A serine at the start of a helix, between a glutamate and an isoleucine, is the landmark of this site on an acyl carrier protein from Actinomycetes. Beside it lies a largely hydrophobic patch edged with polar and charged residues.

The target sequence: MSENPVVRDVDTVNESEVFDGIVSMLAEMLAEFDVDPSEIGRDTEFHDDLEMESIDLVALSGLLRERWGDQVNFAQFIAGMELEQIMHVTVGQLVRFVVDSVNNPSPGGEDQP

The starting binder, a nanobody (VHH): QVQLVESGGGLVQAGGSLRLSCAASGSISNLIVSGWYRQAPGKQRELVATIYDDGETDYADSVKGRFTISRDNAKNTVYLQMNSLKPEDTAVYYCRHLRVASRVFRDYWGQGTQVTVSS

Structure prediction before any mutation:
Amino acid sequence: MSENPVVRDVDTVNESEVFDGIVSMLAEMLAEFDVDPSEIGRDTEFHDDLEMESIDLVALSGLLRERWGDQVNFAQFIAGMELEQIMHVTVGQLVRFVVDSVNNPSPGGEDQP
Amino acid sequence: QVQLVESGGGLVQAGGSLRLSCAASGSISNLIVSGWYRQAPGKQRELVATIYDDGETDYADSVKGRFTISRDNAKNTVYLQMNSLKPEDTAVYYCRHLRVASRVFRDYWGQGTQVTVSS
Repeated sequence: MSENPVVRDVDTVNESEVFDGIVSMLAEMLAEFDVDPSEIGRDTEFHDDLEMESIDLVALSGLLRERWGDQVNFAQFIAGMELEQIMHVTVGQLVRFVVDSVNNPSPGGEDQP
Repeated sequence: QVQLVESGGGLVQAGGSLRLSCAASGSISNLIVSGWYRQAPGKQRELVATIYDDGETDYADSVKGRFTISRDNAKNTVYLQMNSLKPEDTAVYYCRHLRVASRVFRDYWGQGTQVTVSS
């Protein structure tokens, strides 16, 4: 009688769901540049591995906000990072940021009134 | 090379006010983040207040309601008005501008200004 499995919160996102979404966005954004989506992993660096420039990351931030809401604030993500960290940002780091933003909205905008 | 110069720090009694200024030596294009950061003894540097390119602002919980960030684009200056200061606000305060260059992000930091709040 083990009918009490770990209950998932259906109003949250997990890393796998967000990862797949981001990979889909990257595939669309980079369609003209022969990027193979199956080669994108959590350790993939936007700058060094995907050859994305800073303006491309800003464009991606718009897609994130469209998909997961205004709580996903890329400038806030960047504001918490030193420049060297920004230059080596990975897909996995962005996935974590989106998950955290959706599941734990900003202090002034948390979904727990 | 653009330089950021902070001013307005010093010693103040708890409950007092200070206004920090961060003047840039020239204009900086394509700013996405302007902000104030602080580092207390023995702690990592933390974000205090941010003003984004669209004018939206954000604050650390510990300063919300007491600190106000503002910007004067004509003077290339960002301000931090600090009211109701507490001993816990004692730190070196740094201003930062982060801009989007065509291929990379560029980061500008001030030298830091000491704020000491006595009880």

All structures and binding effects here are predicted by computation, and none is measured in a laboratory. Numbering is sequential along each chain rather than by an antibody scheme, and residues belong to the binder unless marked as the target's.

Initially, CDR3 lies over that serine, target S54, while CDR1 and CDR2 face the helix carrying target A75 and A79. Each variant is made from, and compared with, the best design so far, called the parent.

## Variant 1

R103 in CDR3 rests against target E53 and shares a backbone hydrogen bond with target S54. What does R103L do?

Prediction: The mutation is predicted to be damaging. The binder cannot be placed reliably, so its new contacts are unknown. Leucine could keep the backbone bond, which suggests that arginine's side chain matters beside the acidic target residue.

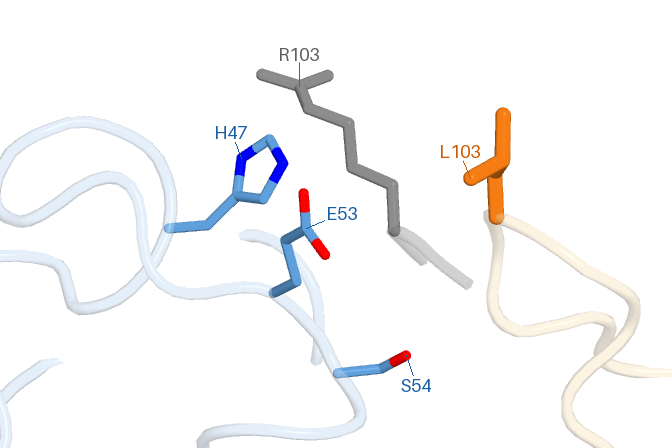
R103L, with the old side chain in gray, the new one in orange, and target H47, E53 and S54 in blue. Here and below, any dashes link polar atoms that lie close in one sampled model; some don't hold up in repeat predictions, and the text doesn't count them.

## Variant 2

Y52 in CDR2 lies against target A75 and Q76. How does Y52W fare?

Prediction: Tryptophan is predicted to be damaging, and no dependable complex emerges. Its larger double ring may not fit where tyrosine does.

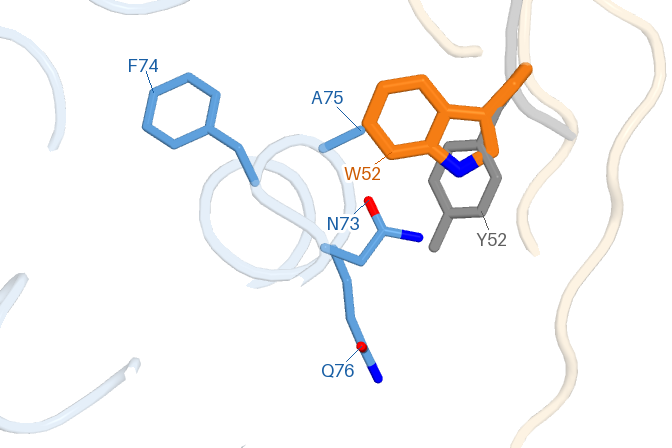
Y52W beside target N73, F74, A75 and Q76.

## Variant 3

In CDR3, L98 touches target I78 and I86, while R103 meets target E53 and S54. What follows from L98I with R103Y?

Prediction: This pair is predicted to be damaging, leaving the binder's position uncertain. Altered branching at 98 or lost charge at 103 could be responsible.

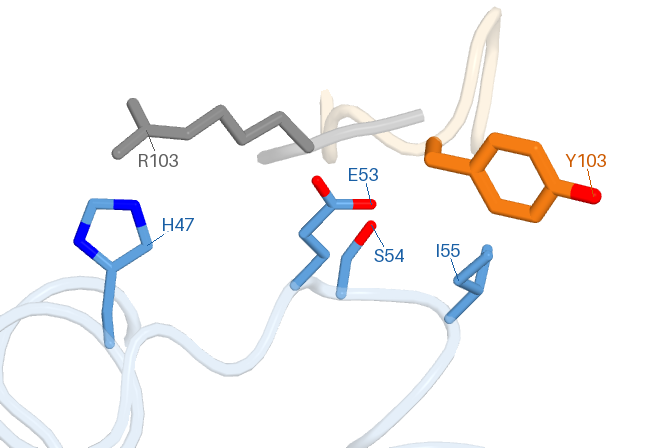
R103Y near target H47, E53, S54 and I55.

## Variant 4

R96 in CDR3 hydrogen-bonds to the backbone of target A79 and M81, and R103 sits against target E53. What if R96M accompanies R103G?

Prediction: Together they are predicted to be damaging, with no reliable arrangement to inspect. Methionine cannot donate arginine's side-chain hydrogen bonds, and glycine may loosen the loop, so either could contribute.

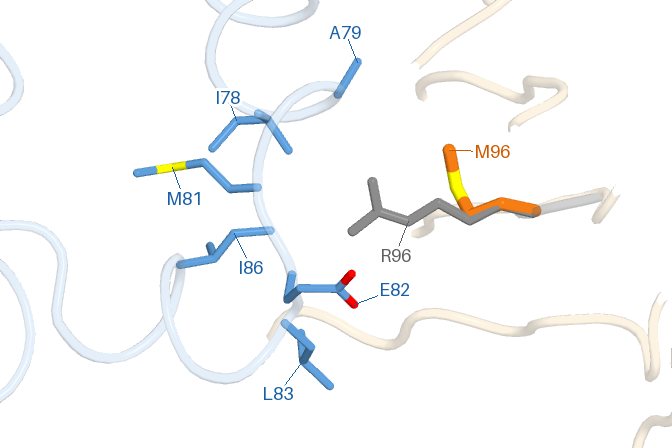
R96M among target I78, A79, M81 and E82.

## Variant 5

D107 in CDR3 touches target L83 and lies near the similarly negative target E82. What is the effect of D107N?

Prediction: Asparagine is predicted to be damaging, and the binding mode becomes unclear. The parent's contacts do not explain this, since removing the charge should ease repulsion.

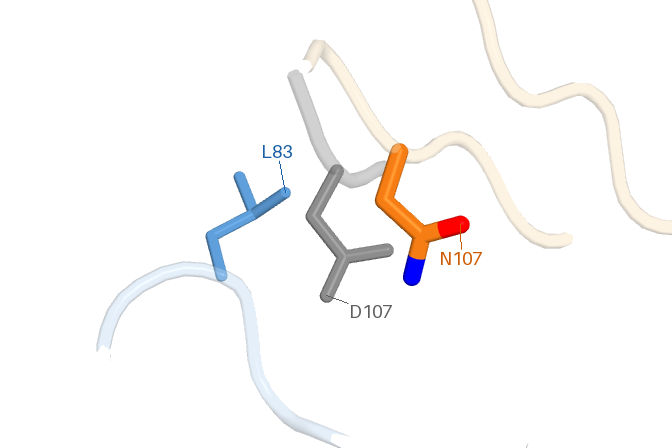
D107N next to target L83.

## Variant 6

R103 contacts target E53 and S54, and D107 contacts target L83. How do R103L and D107P behave together?

Prediction: The combination is predicted to be damaging and yields no trustworthy placement. R103L is already unfavorable alone, so proline's own effect is unknown, although it brings no rescue.

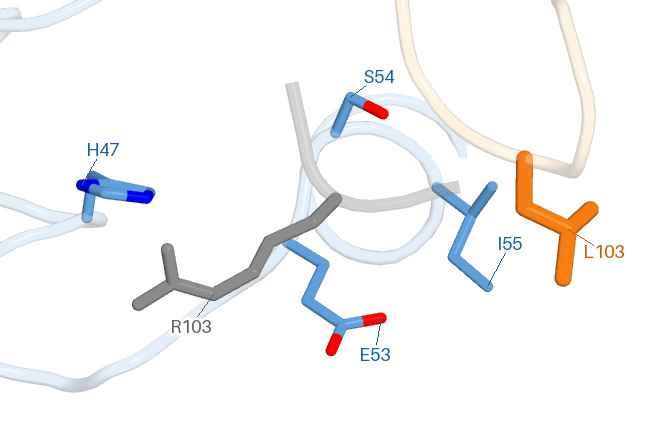
R103L beside target E53, S54 and I55.

## Variant 7

Y52 touches target A75 and Q76, the backbones of R103 and V104 bond to target S54, and F105 in CDR3 nestles among target S54, L57, F74 and I86. What comes of Y52F, R103K, V104I and F105R?

Prediction: The set is predicted to be damaging, and its contacts cannot be assigned. F105R is the likeliest suspect because it brings charge into a hydrophobic patch, but this variant does not isolate it.

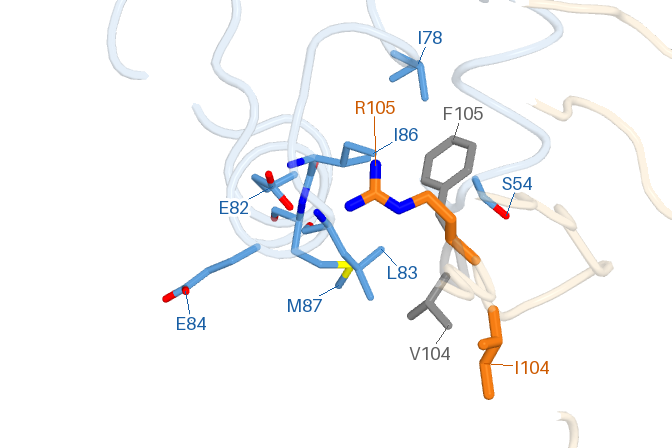
F105R and V104I with target S54, I78, L83 and I86.

## Variant 8

R96 bonds to the backbone of target A79 and M81, whereas R106, also in CDR3, has no lasting target contact. What do R96Y and R106Y do?

Prediction: The two tyrosines are predicted to be damaging, with the complex poorly defined. Losing the hydrogen bonds from R96 is a plausible cause, though R106Y may contribute.

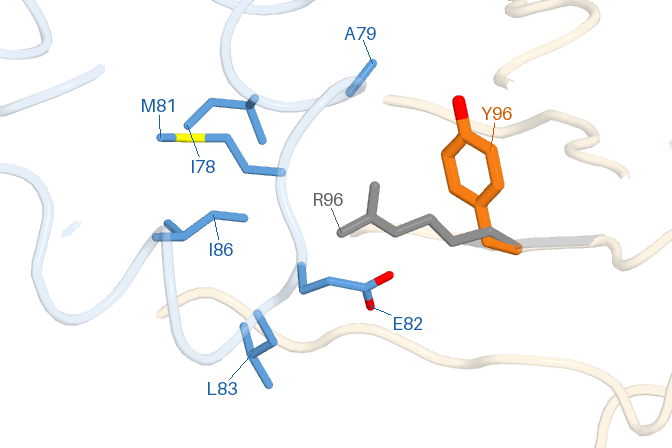
R96Y near target A79, M81, E82 and L83.

## Variant 9

F105 lies among target S54, L57, F74 and I86. What does F105R do alone?

Prediction: By itself it is predicted to be damaging, and the binder finds no convincing position. Burying a charge among nonpolar side chains is probably costly, which could also account for variant 7.

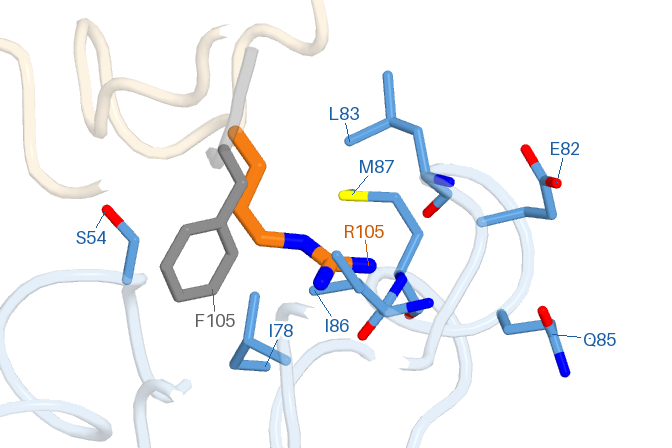
F105R among target S54, I78, I86 and M87.

## Variant 10

V104 in CDR3 hydrogen-bonds through its backbone to target S54. How does V104R compare with the parent, still the starting design?

Prediction: Arginine here is predicted to be advantageous, making this the new parent. R104 only grazes target S54, and L98 loses contact with target I86. These contacts do not explain the gain.

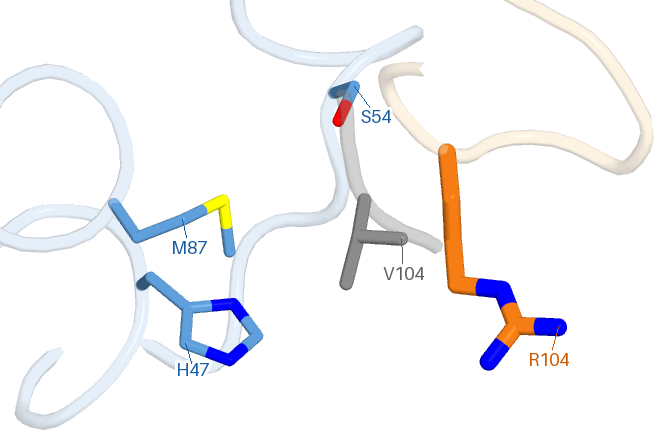
V104R with target H47, S54 and M87.

## Variant 11

In this parent, V33 in CDR1 touches target A75, I78 and A79, and Y52 touches target A75 and Q76. What follows from V33F with Y52K?

Prediction: The pair is predicted to be advantageous, and both mutations carry forward. F33 meets the same residues as valine, perhaps covering the small alanines more fully. K52 keeps contact with target A75 but approaches the positive target R65, which now forms a salt bridge with binder E56. Meanwhile V100 loses its packing against target I55, as does F105 against target L57. Neither mutation can be credited alone.

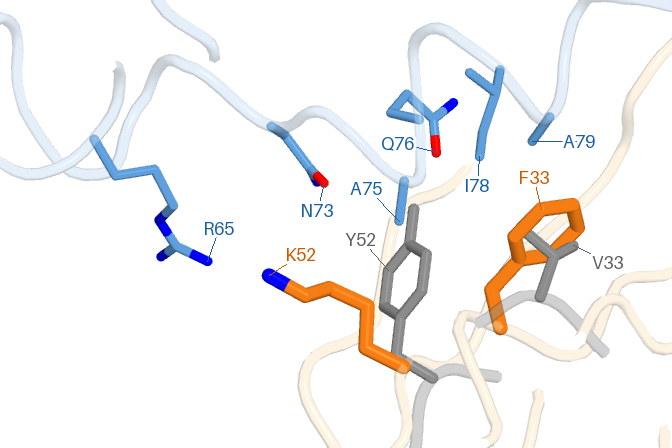
V33F and Y52K facing target R65, A75, I78 and A79.

## Variant 12

A101 in CDR3 now has no persistent contact with the target. What happens with A101R?

Prediction: It is predicted to be severely damaging. R101 finds no lasting partner either, while F105 shifts from target I78 to target F74. The loop may be disturbed indirectly, but the contacts hardly explain so large an effect.

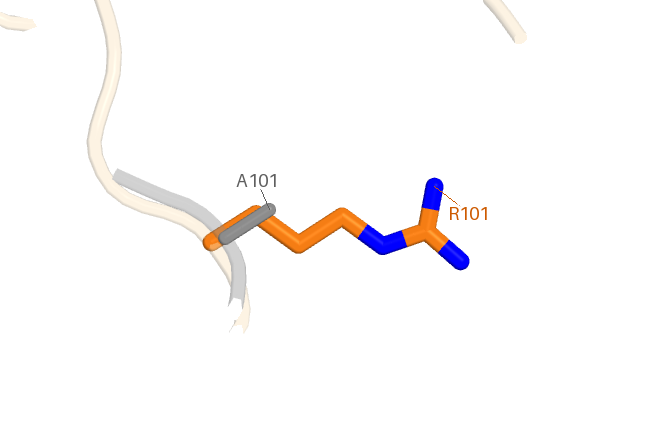
A101R, with no target residue close enough to be drawn.

## Variant 13

F33 covers target A75, I78 and A79, and T57 in CDR2 hydrogen-bonds to the backbone of target Q112. How do F33H and T57E fare?

Prediction: They are predicted to be strongly damaging, and no reliable complex results. Polar histidine may suit the nonpolar helix face poorly, and glutamate may be unwelcome near the target's acidic tail.

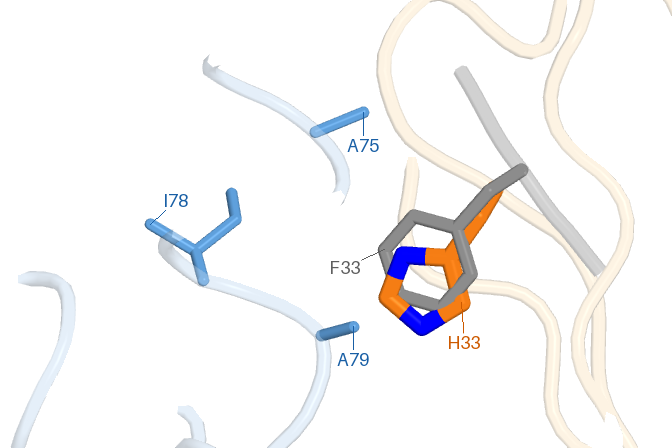
F33H against target A75, I78 and A79.

## Variant 14

V100 in CDR3 only brushes target I55 and V58. What does V100I change?

Prediction: Isoleucine is predicted to be advantageous and joins the parent. I100 settles against target S54, I55 and V58, so its extra carbon probably closes a hydrophobic gap. The gain comes even though binder E56 loses its salt bridge to target R65.

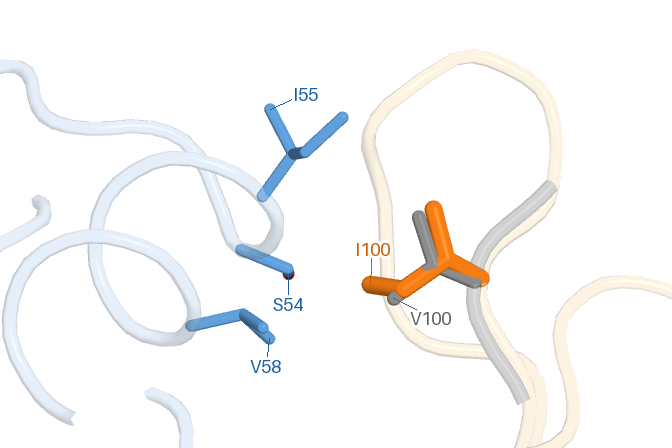
V100I beside target S54, I55 and V58.

## Variant 15

K52 touches target A75 near target R65, and E56 in CDR2 skims target N73. L31 in CDR1 and R106 lack regular target contacts. What comes of L31I, K52Y, E56G and R106A?

Prediction: The set is predicted to be advantageous, and all four are kept. The restored Y52 lies against target N73, A75 and Q76, while I31, G56 and A106 make no lasting contact, and F105 loses touch with target V58. Broader packing and relief of charge repulsion at 52 may explain the gain, but no mutation is isolated.

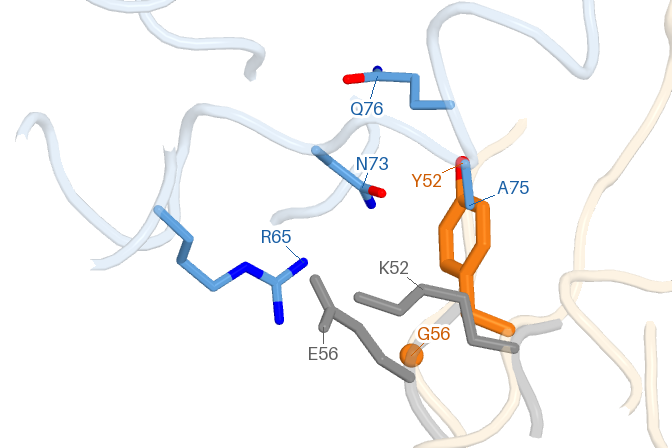
K52Y and E56G near target R65, N73, A75 and Q76.

## Variant 16

F105 now touches target S54, I78 and I86, its backbone bonding to that serine, and D107 rests on target L83. What do F105V and D107I do?

Prediction: This variant is predicted to be severely damaging, and its placement is uncertain. Valine may be too small to replace the ring, though losing aspartate could also matter, as in variant 5.

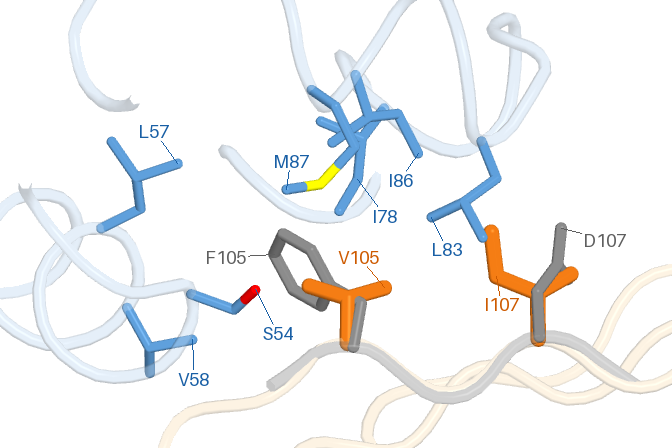
F105V and D107I with target S54, I78, L83 and I86.

## Variant 17

R104 lightly touches target S54, while F105 sits among target S54, I78 and I86. What is the effect of R104F with F105H?

Prediction: The mutations are predicted to be highly damaging. The binder sits differently, with H105 against target H47, L83 and M87, and F104 lacking a stable partner. A smaller, more polar ring at 105 may fail to anchor the loop, though R104F could share the blame.

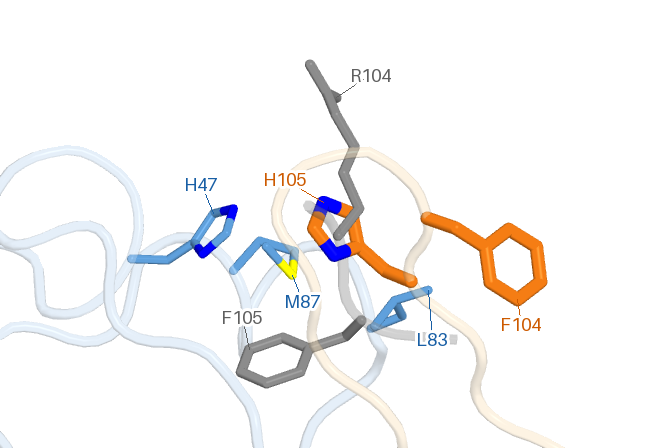
F105H and R104F near target H47, L83 and M87.

## Variant 18

In CDR1, I32 touches target A75, and F33 touches target I78 and A79. Y52 meets target N73, A75 and Q76. R103 now forms salt bridges with target E53 and D56, plus backbone bonds with target S54 and I55. What follows from I32K, F33Y, Y52R and R103G?

Prediction: Together they are predicted to be strongly damaging, leaving no dependable structure. Glycine cannot form those salt bridges, and the other mutations add polarity at packing positions, so several causes are plausible.

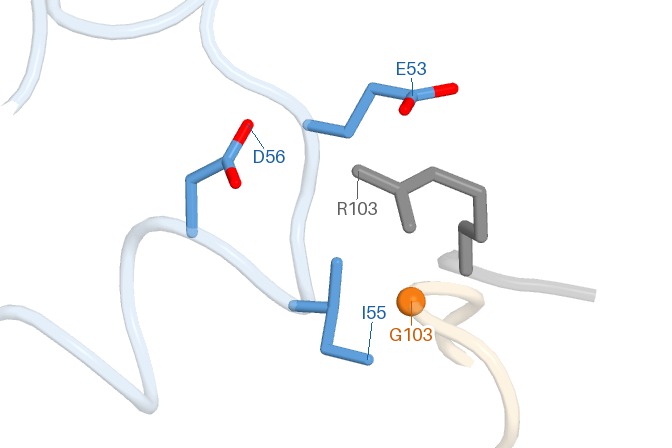
R103G beside target E53, I55 and D56.

## What the target favors

The best design is variant 15, whose accumulated mutations, L31I, V33F, E56G, V100I, V104R and R106A, are together predicted to be highly advantageous over the start.

Its sequence: QVQLVESGGGLVQAGGSLRLSCAASGSISNIIFSGWYRQAPGKQRELVATIYDDGGTDYADSVKGRFTISRDNAKNTVYLQMNSLKPEDTAVYYCRHLRIASRRFADYWGQGTQVTVSS

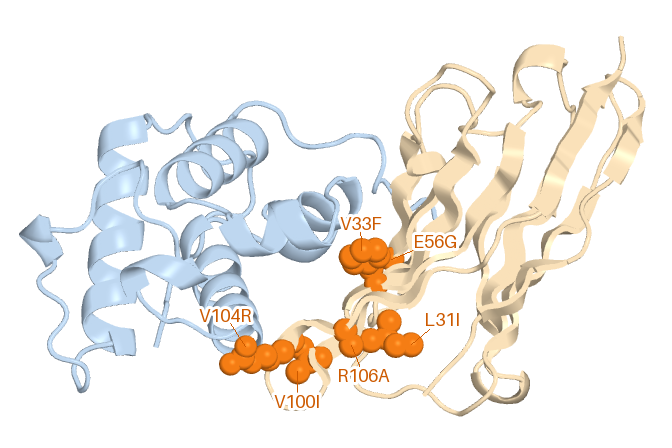
The whole final complex, with the target pale blue, the binder pale orange, and side chains that differ from the start as orange spheres.

This interface is modelled with confidence. Around target S54, the predictions favor a CDR3 that combines backbone hydrogen bonds with well-fitted side chains: isoleucine at 100 against target I55 and V58, arginine at 103 for target E53 and D56, and phenylalanine at 105 against target I78 and I86.

Along the helix bearing target A75 to A79, they favor nonpolar and aromatic cover from I32, F33, Y52 and L98, although F33 is only tested alongside other mutations. Polar contacts complete the modelled site. R96 and framework Y37 bond to the target backbone, D58 bonds to target Q76, and framework R45 pairs with target E82; of these binder positions, only 96 is varied.

The predictions argue against leucine at 103, arginine at 101 or 105, tryptophan at 52 and asparagine at 107. Combined mutations also suggest, less directly, keeping R96 and avoiding smaller or more polar side chains at 33 and 105.